Editing a nanobody against the bacterial ribonuclease VapC

The starting design is a 112-residue nanobody that lies against a mostly helical face of VapC, using all three CDRs and some framework. All structures and binding outcomes here are computed predictions, and none has been measured.

Target: MDPLILLDTSVLVDLLRGHEGCRTALDRAYDEGEQLAAATLTKVELLRGMRSPEKAAVRGLLDALLLVPLDDAVAERAGAYARRYRASHRGVDVPDFVIAATAAHLDAPLWTRNVRHFPMFEGLTAPY

Starting binder: EVQLVESGGGLVQAGGSLRLSCVASGIELSEFLTAWYRQPPGNERDWVATIMRDRPKYADSVKGRFTVSRDNAKNTLYLQMNSLEPEDTATYYCWDLEYNIWGQGTLVTVSS

Predicted starting complex, target first:
Amino acid sequence: MDPLILLDTSVLVDLLRGHEGCRTALDRAYDEGEQLAAATLTKVELLRGMRSPEKAAVRGLLDALLLVPLDDAVAERAGAYARRYRASHRGVDVPDFVIAATAAHLDAPLWTRNVRHFPMFEGLTAPY
Amino acid sequence: EVQLVESGGGLVQAGGSLRLSCVASGIELSEFLTAWYRQPPGNERDWVATIMRDRPKYADSVKGRFTVSRDNAKNTLYLQMNSLEPEDTATYYCWDLEYNIWGQGTLVTVSS
């Protein structure tokens, strides 16, 4: 079974916009045998926020990723995170909890630029 | 000048085969992500196949019949299409993520 990394919207946007550090980090992950995954909620975020010239690139990227659905198990975990962290971390919202729950469900490292949004992952650092 | 040029399309009988080529000029094809799409007459452009580095992925409708590959020495993306069906009739386009560019397309017509 190939190891997965879960990419959130911040990483995917950097990739779409040619961020050099992002591309280098993803090339290294690919060379190490990692598969690239994203939550289906991230697909919603990309489709909602894409600029007109980005439409083809967004579709191409989404077609290449392993998309992980929000199923009952992920939803249960996301709810538990929300109950634990929402009051103490007012800038963290349901989409972040869903992303975190997806990564935990897969036992996959989360790649994000928004490290402060994931207090449930002690020691989390940005991948580039 | 930067462009992608598809070729190899044509008229073929159902059950036949074609090999499409997409040659890049003015750029190197992305080793990270390149893809084939198709636009059937009167329809939206649909995804066909992606190759990310050396890992292909296929739409369910073409899996087992089509093979995507890339020859970096020739700066060329290929699509081998076998067991063609009339529903495969479309203009086929290649696409590159790094430059976010499309070719002009090559027409494939599959007759009954």

Numbering runs sequentially along each chain, without an antibody numbering scheme. CDR1 sets F32 and L33 against target leucines, CDR2 meets the target around Y30, L36 and A64, and CDR3 and the framework cover target A56 to D63. Each mutant is compared with the parent, meaning the best design so far.

W95Y changes a CDR3 tryptophan that rests on target A57 and G60. It appears to impair predicted binding, and the mutant has no reliable pose. Those tiny target residues leave a flat patch of helix, which a broad indole probably covers better than a tyrosine ring.

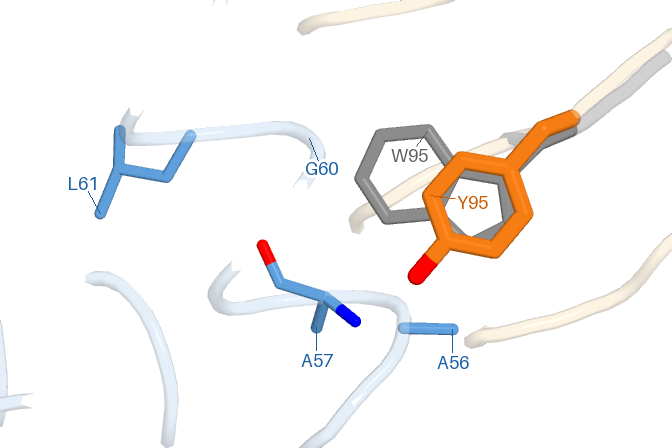
W95Y near target A56, A57, G60 and L61, with the old side chain gray, the new one orange and target residues blue. Only one of the repeated predictions is pictured each time, with dashes for its possible hydrogen bonds; the discussion ignores those that don't recur across predictions.

E31D shortens a CDR1 acid that only grazes target R23. The prediction is that it may render the binder about as potent as the parent. Aspartate also just brushes R23, so neither acid seems to contribute much. The parent keeps E31.

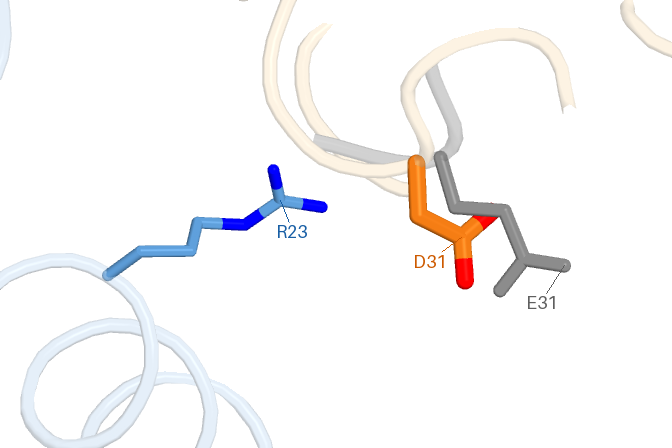
E31D beside target R23.

N100M replaces a CDR3 asparagine in marginal contact with target P53 and A57. The variant looks like a worse binder than the parent in the prediction, with no dependable pose. Such light contacts don't explain the loss, though a small polar residue may suit the loop's shape.

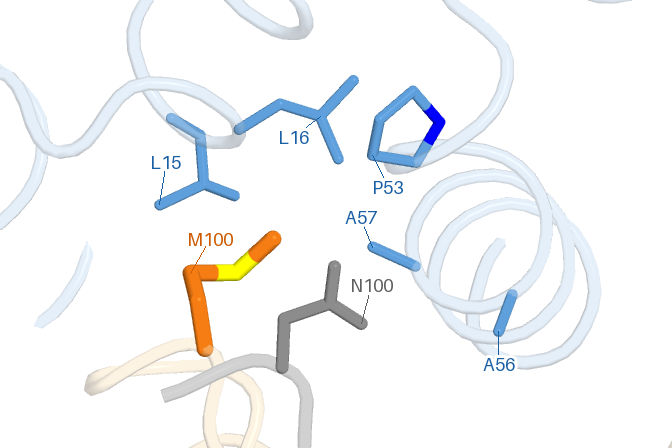
N100M near target P53, A56 and A57.

R55G removes a CDR2 arginine that lies against target Y30 and hydrogen bonds to the backbone of target E34. It leaves the predicted hold looser, and the mutant cannot be placed with confidence. Glycine has no side chain to cover the ring and may also make the loop floppier.

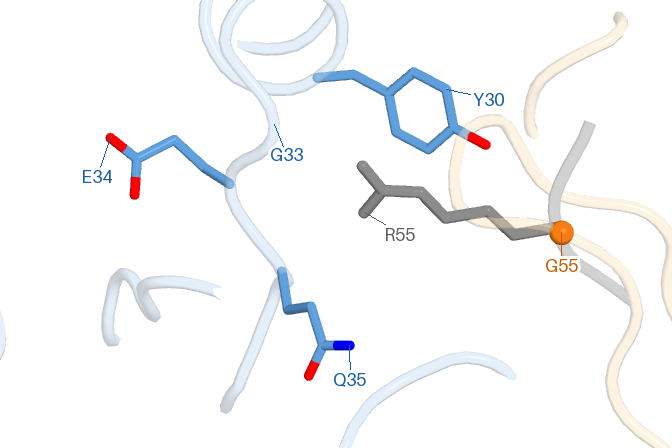
R55G laid onto the parent's pose, with target Y30, G33, E34 and Q35.

R53W replaces a CDR2 arginine that forms salt bridges with target D27 and D31 and leans on Y30. It appears to improve predicted binding greatly, and this mutant becomes the parent. The tryptophan nestles against target L26, D27, Y30 and L36 and hydrogen bonds to D27. Binder F32 gives up target L26, while binder L97 picks up target A57. Burying a large ring among hydrophobic residues is probably worth more than salt bridges that compete with water.

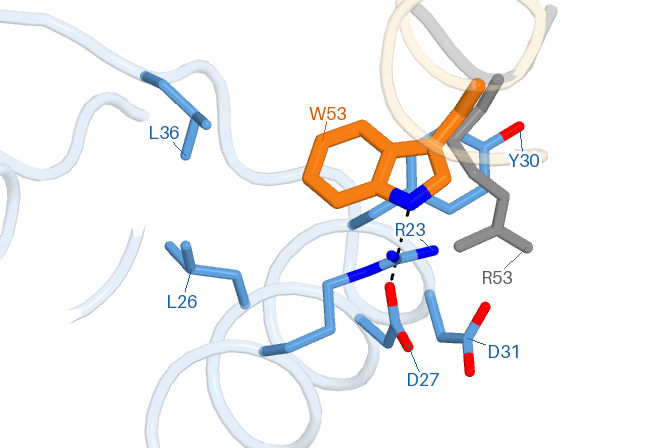
R53W among target L26, D27, Y30, D31 and L36.

M52F puts a ring in place of the CDR2 methionine resting on target L36. It may render the binder less potent, going by the prediction, so M52 stays. Phenylalanine still reaches L36 and adds target A64, so lost contact isn't the explanation. A rigid ring may simply fit less comfortably than a flexible chain.

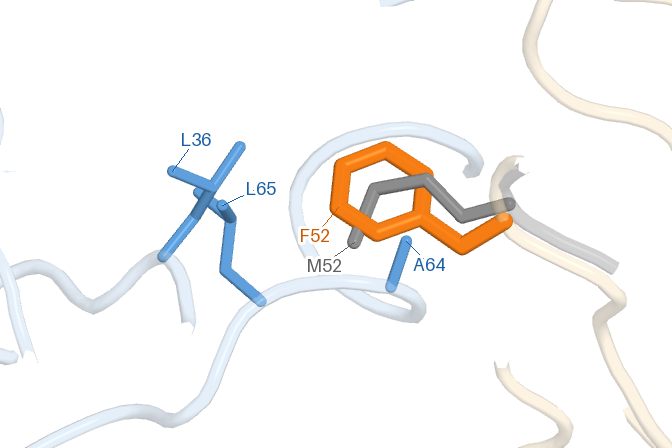
M52F near target L36, A64 and L65.

R55K keeps the positive charge of the arginine that meets target Y30 and the E34 backbone. The variant looks like a far worse binder in the prediction and is dropped. Lysine abandons both contacts for a salt bridge with target D2, and neighboring binder D54 stops resting on Y30. Charge alone is apparently not what this position needs.

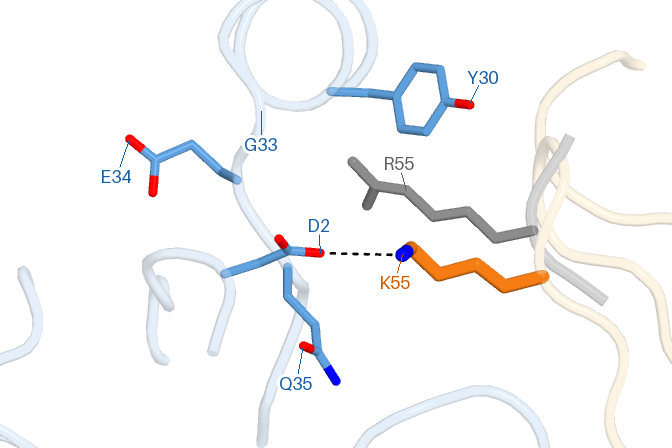
R55K with target D2, Y30 and E34.

R55H swaps that same arginine, on target Y30 and E34, for a small ring. It leaves the predicted hold about as it was, and the parent keeps R55. Histidine stays against Y30 and hydrogen bonds to target D31 instead, although binder W53 loses some contacts. Taken with glycine and lysine, this suggests that the position wants a flat, polar group covering Y30.

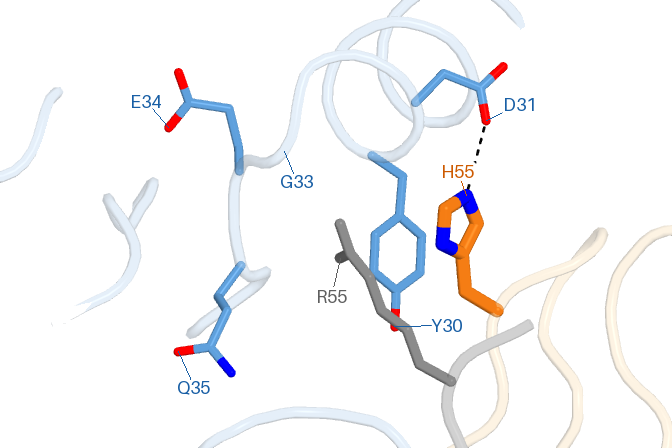
R55H with target Y30, D31 and E34.

E98D shortens a CDR3 glutamate that hardly reaches target R23. It appears to improve predicted binding and is carried forward alongside W53. Aspartate forms a salt bridge with R23, probably because the shorter chain holds its charge in a better spot with less freedom to wander. The same swap at binder position 31 made no such bridge, so placement seems to matter.

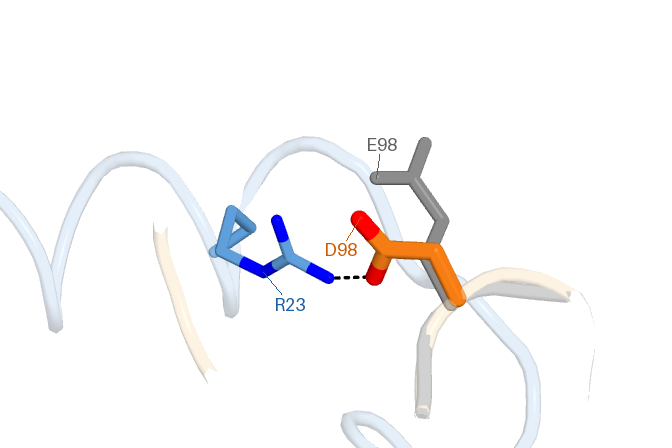
E98D beside target R23.

K57R changes a CDR2 lysine that hydrogen bonds to the backbone of target D63 and L65 and touches A64. By the prediction, it may render the binder far less potent, so K57 stays. Arginine bonds to the backbone of A64 and L65 instead, while binder L33, W53 and D54 each lose contact with part of the target. Lysine's compact tip likely suits these backbone carbonyls, whereas the wider guanidinium nudges the binder out of place.

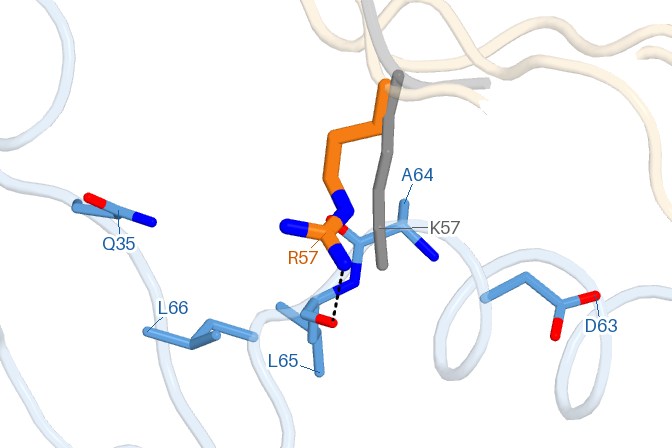
K57R near target D63, A64 and L65.

F32K puts a charge where the CDR1 phenylalanine sits against target L15 and R23. The variant looks like a far worse binder in the prediction, and no trustworthy pose emerges. Lysine would bring a positive charge up to a leucine and an arginine, probably a poor match for both.

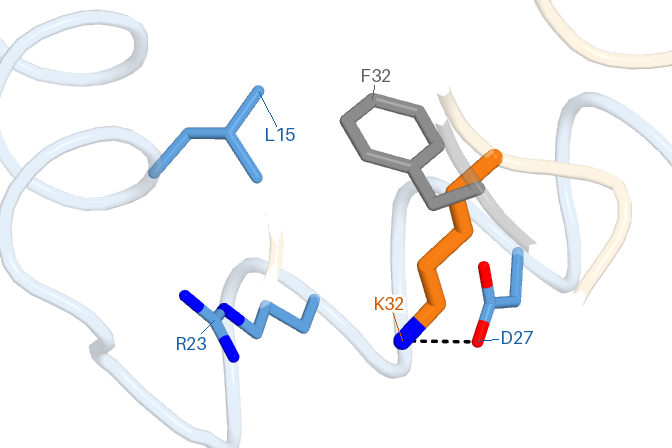
F32K near target L15, R23 and D27.

L97F enlarges a CDR3 leucine that contacts only target A57. It leaves the predicted hold tighter and joins W53 and D98 in the parent. The ring keeps A57 and extends to target L15 and L16, while binder F32 now meets target L61. It seems to fill hydrophobic space that leucine left open.

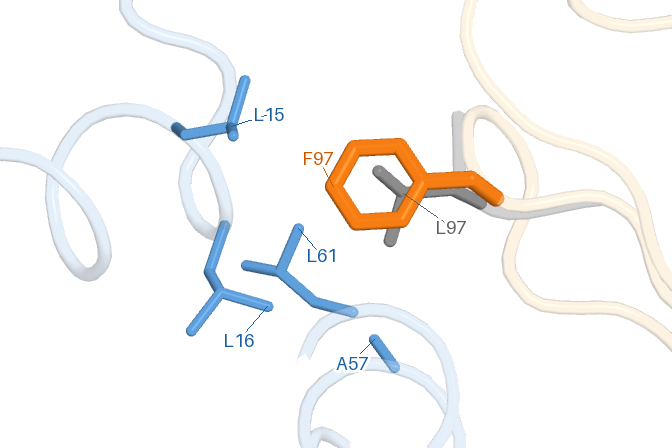
L97F among target L15, L16, A57 and L61.

L33I moves the branch point of a CDR1 leucine lying on target L61 and A64. It appears to have little effect on predicted binding, and the parent keeps L33. Isoleucine retains A64, but both it and binder F32 lose L61. This spot seems to tolerate some change in hydrophobic shape.

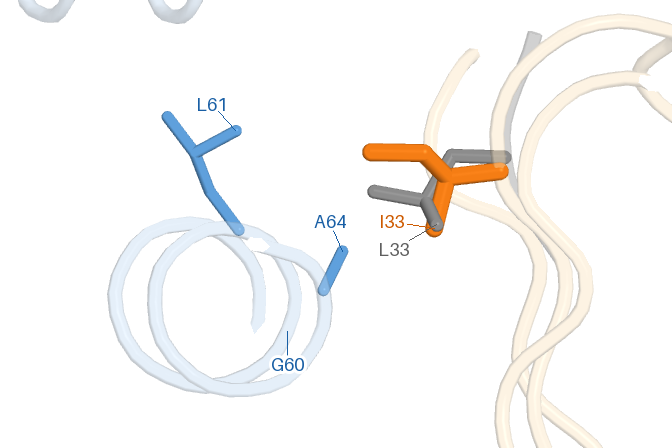
L33I near target G60, L61 and A64.

M52V shortens the methionine that reaches target L36. The prediction is that it may render the binder less potent, and it is not kept. Valine touches target A64 instead, although binder F32 picks up L36. Since phenylalanine also fared worse, methionine's slim, flexible reach is probably the best fit of the three.

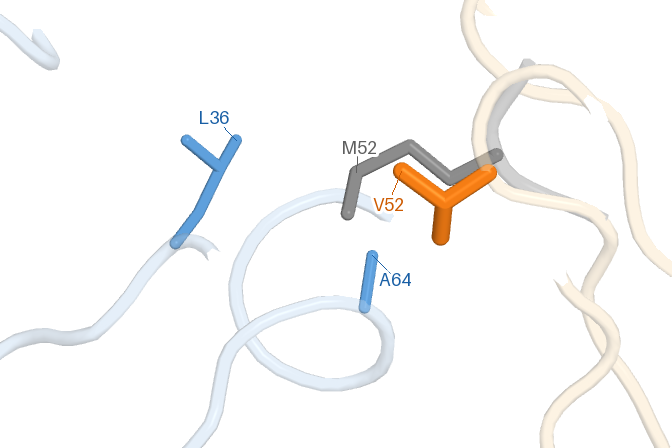
M52V with target L36 and A64.

F97I replaces the ring spanning target L15, L16 and A57. The variant looks like a far worse binder in the prediction, so F97 stays. Isoleucine reaches only A57, as leucine did, and binder W53 and D54 lose hydrogen bonds to the target. Being hydrophobic is apparently not enough without the reach to those leucines.

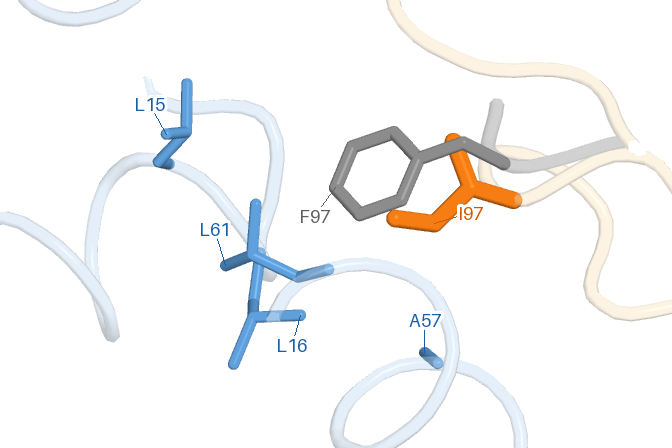
F97I among target L15, L16, A57 and L61.

F32Y adds a hydroxyl to the ring that contacts target L15, R23 and L61. It leaves the predicted hold looser and is dropped. Tyrosine keeps L15 and R23 but loses L61, and its hydroxyl finds no partner on the target. As with lysine, a polar tip seems unwelcome here.

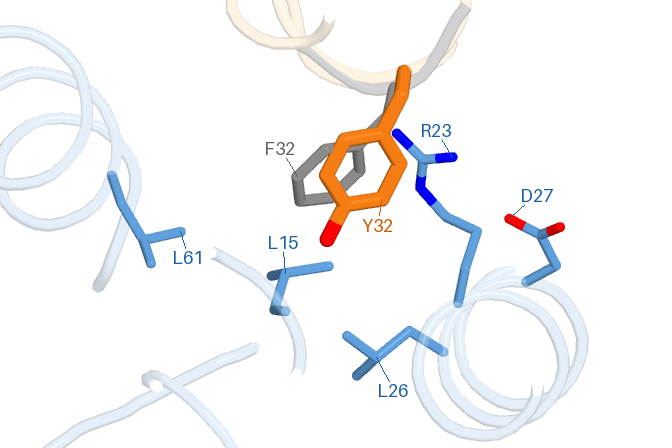
F32Y near target L15, R23 and L61.

The best design overall carries R53W, L97F and E98D. It is predicted to bind far better than the start, and its interface is modelled with confidence.

Final binder: EVQLVESGGGLVQAGGSLRLSCVASGIELSEFLTAWYRQPPGNERDWVATIMWDRPKYADSVKGRFTVSRDNAKNTLYLQMNSLEPEDTATYYCWDFDYNIWGQGTLVTVSS

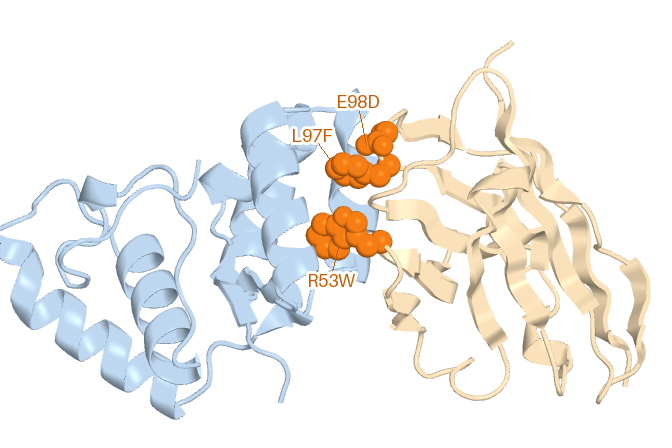
The final complex, with the target pale blue, the binder pale orange and the changed side chains as orange spheres.

For this target, the predictions favor large rings on the hydrophobic patches. Binder W53 fills the space by target L26, Y30 and L36, F97 reaches target L15 and L16, and F32 sits against target L15 and L61. Binder W95 covers the flat stretch at target A57 and G60, while target L36 seems best served by a flexible methionine at binder position 52.

The favored polar contacts depend on shape as much as charge. They are binder D98 facing target R23, binder K57 against the target backbone at D63 and L65, and arginine or histidine at binder position 55 over target Y30. Binder positions 31 and 33 tolerate the conservative swaps tried. The predictions argue against polar tips at position 32, smaller side chains at 95 and 97, methionine at 100, and assuming that lysine and arginine are interchangeable.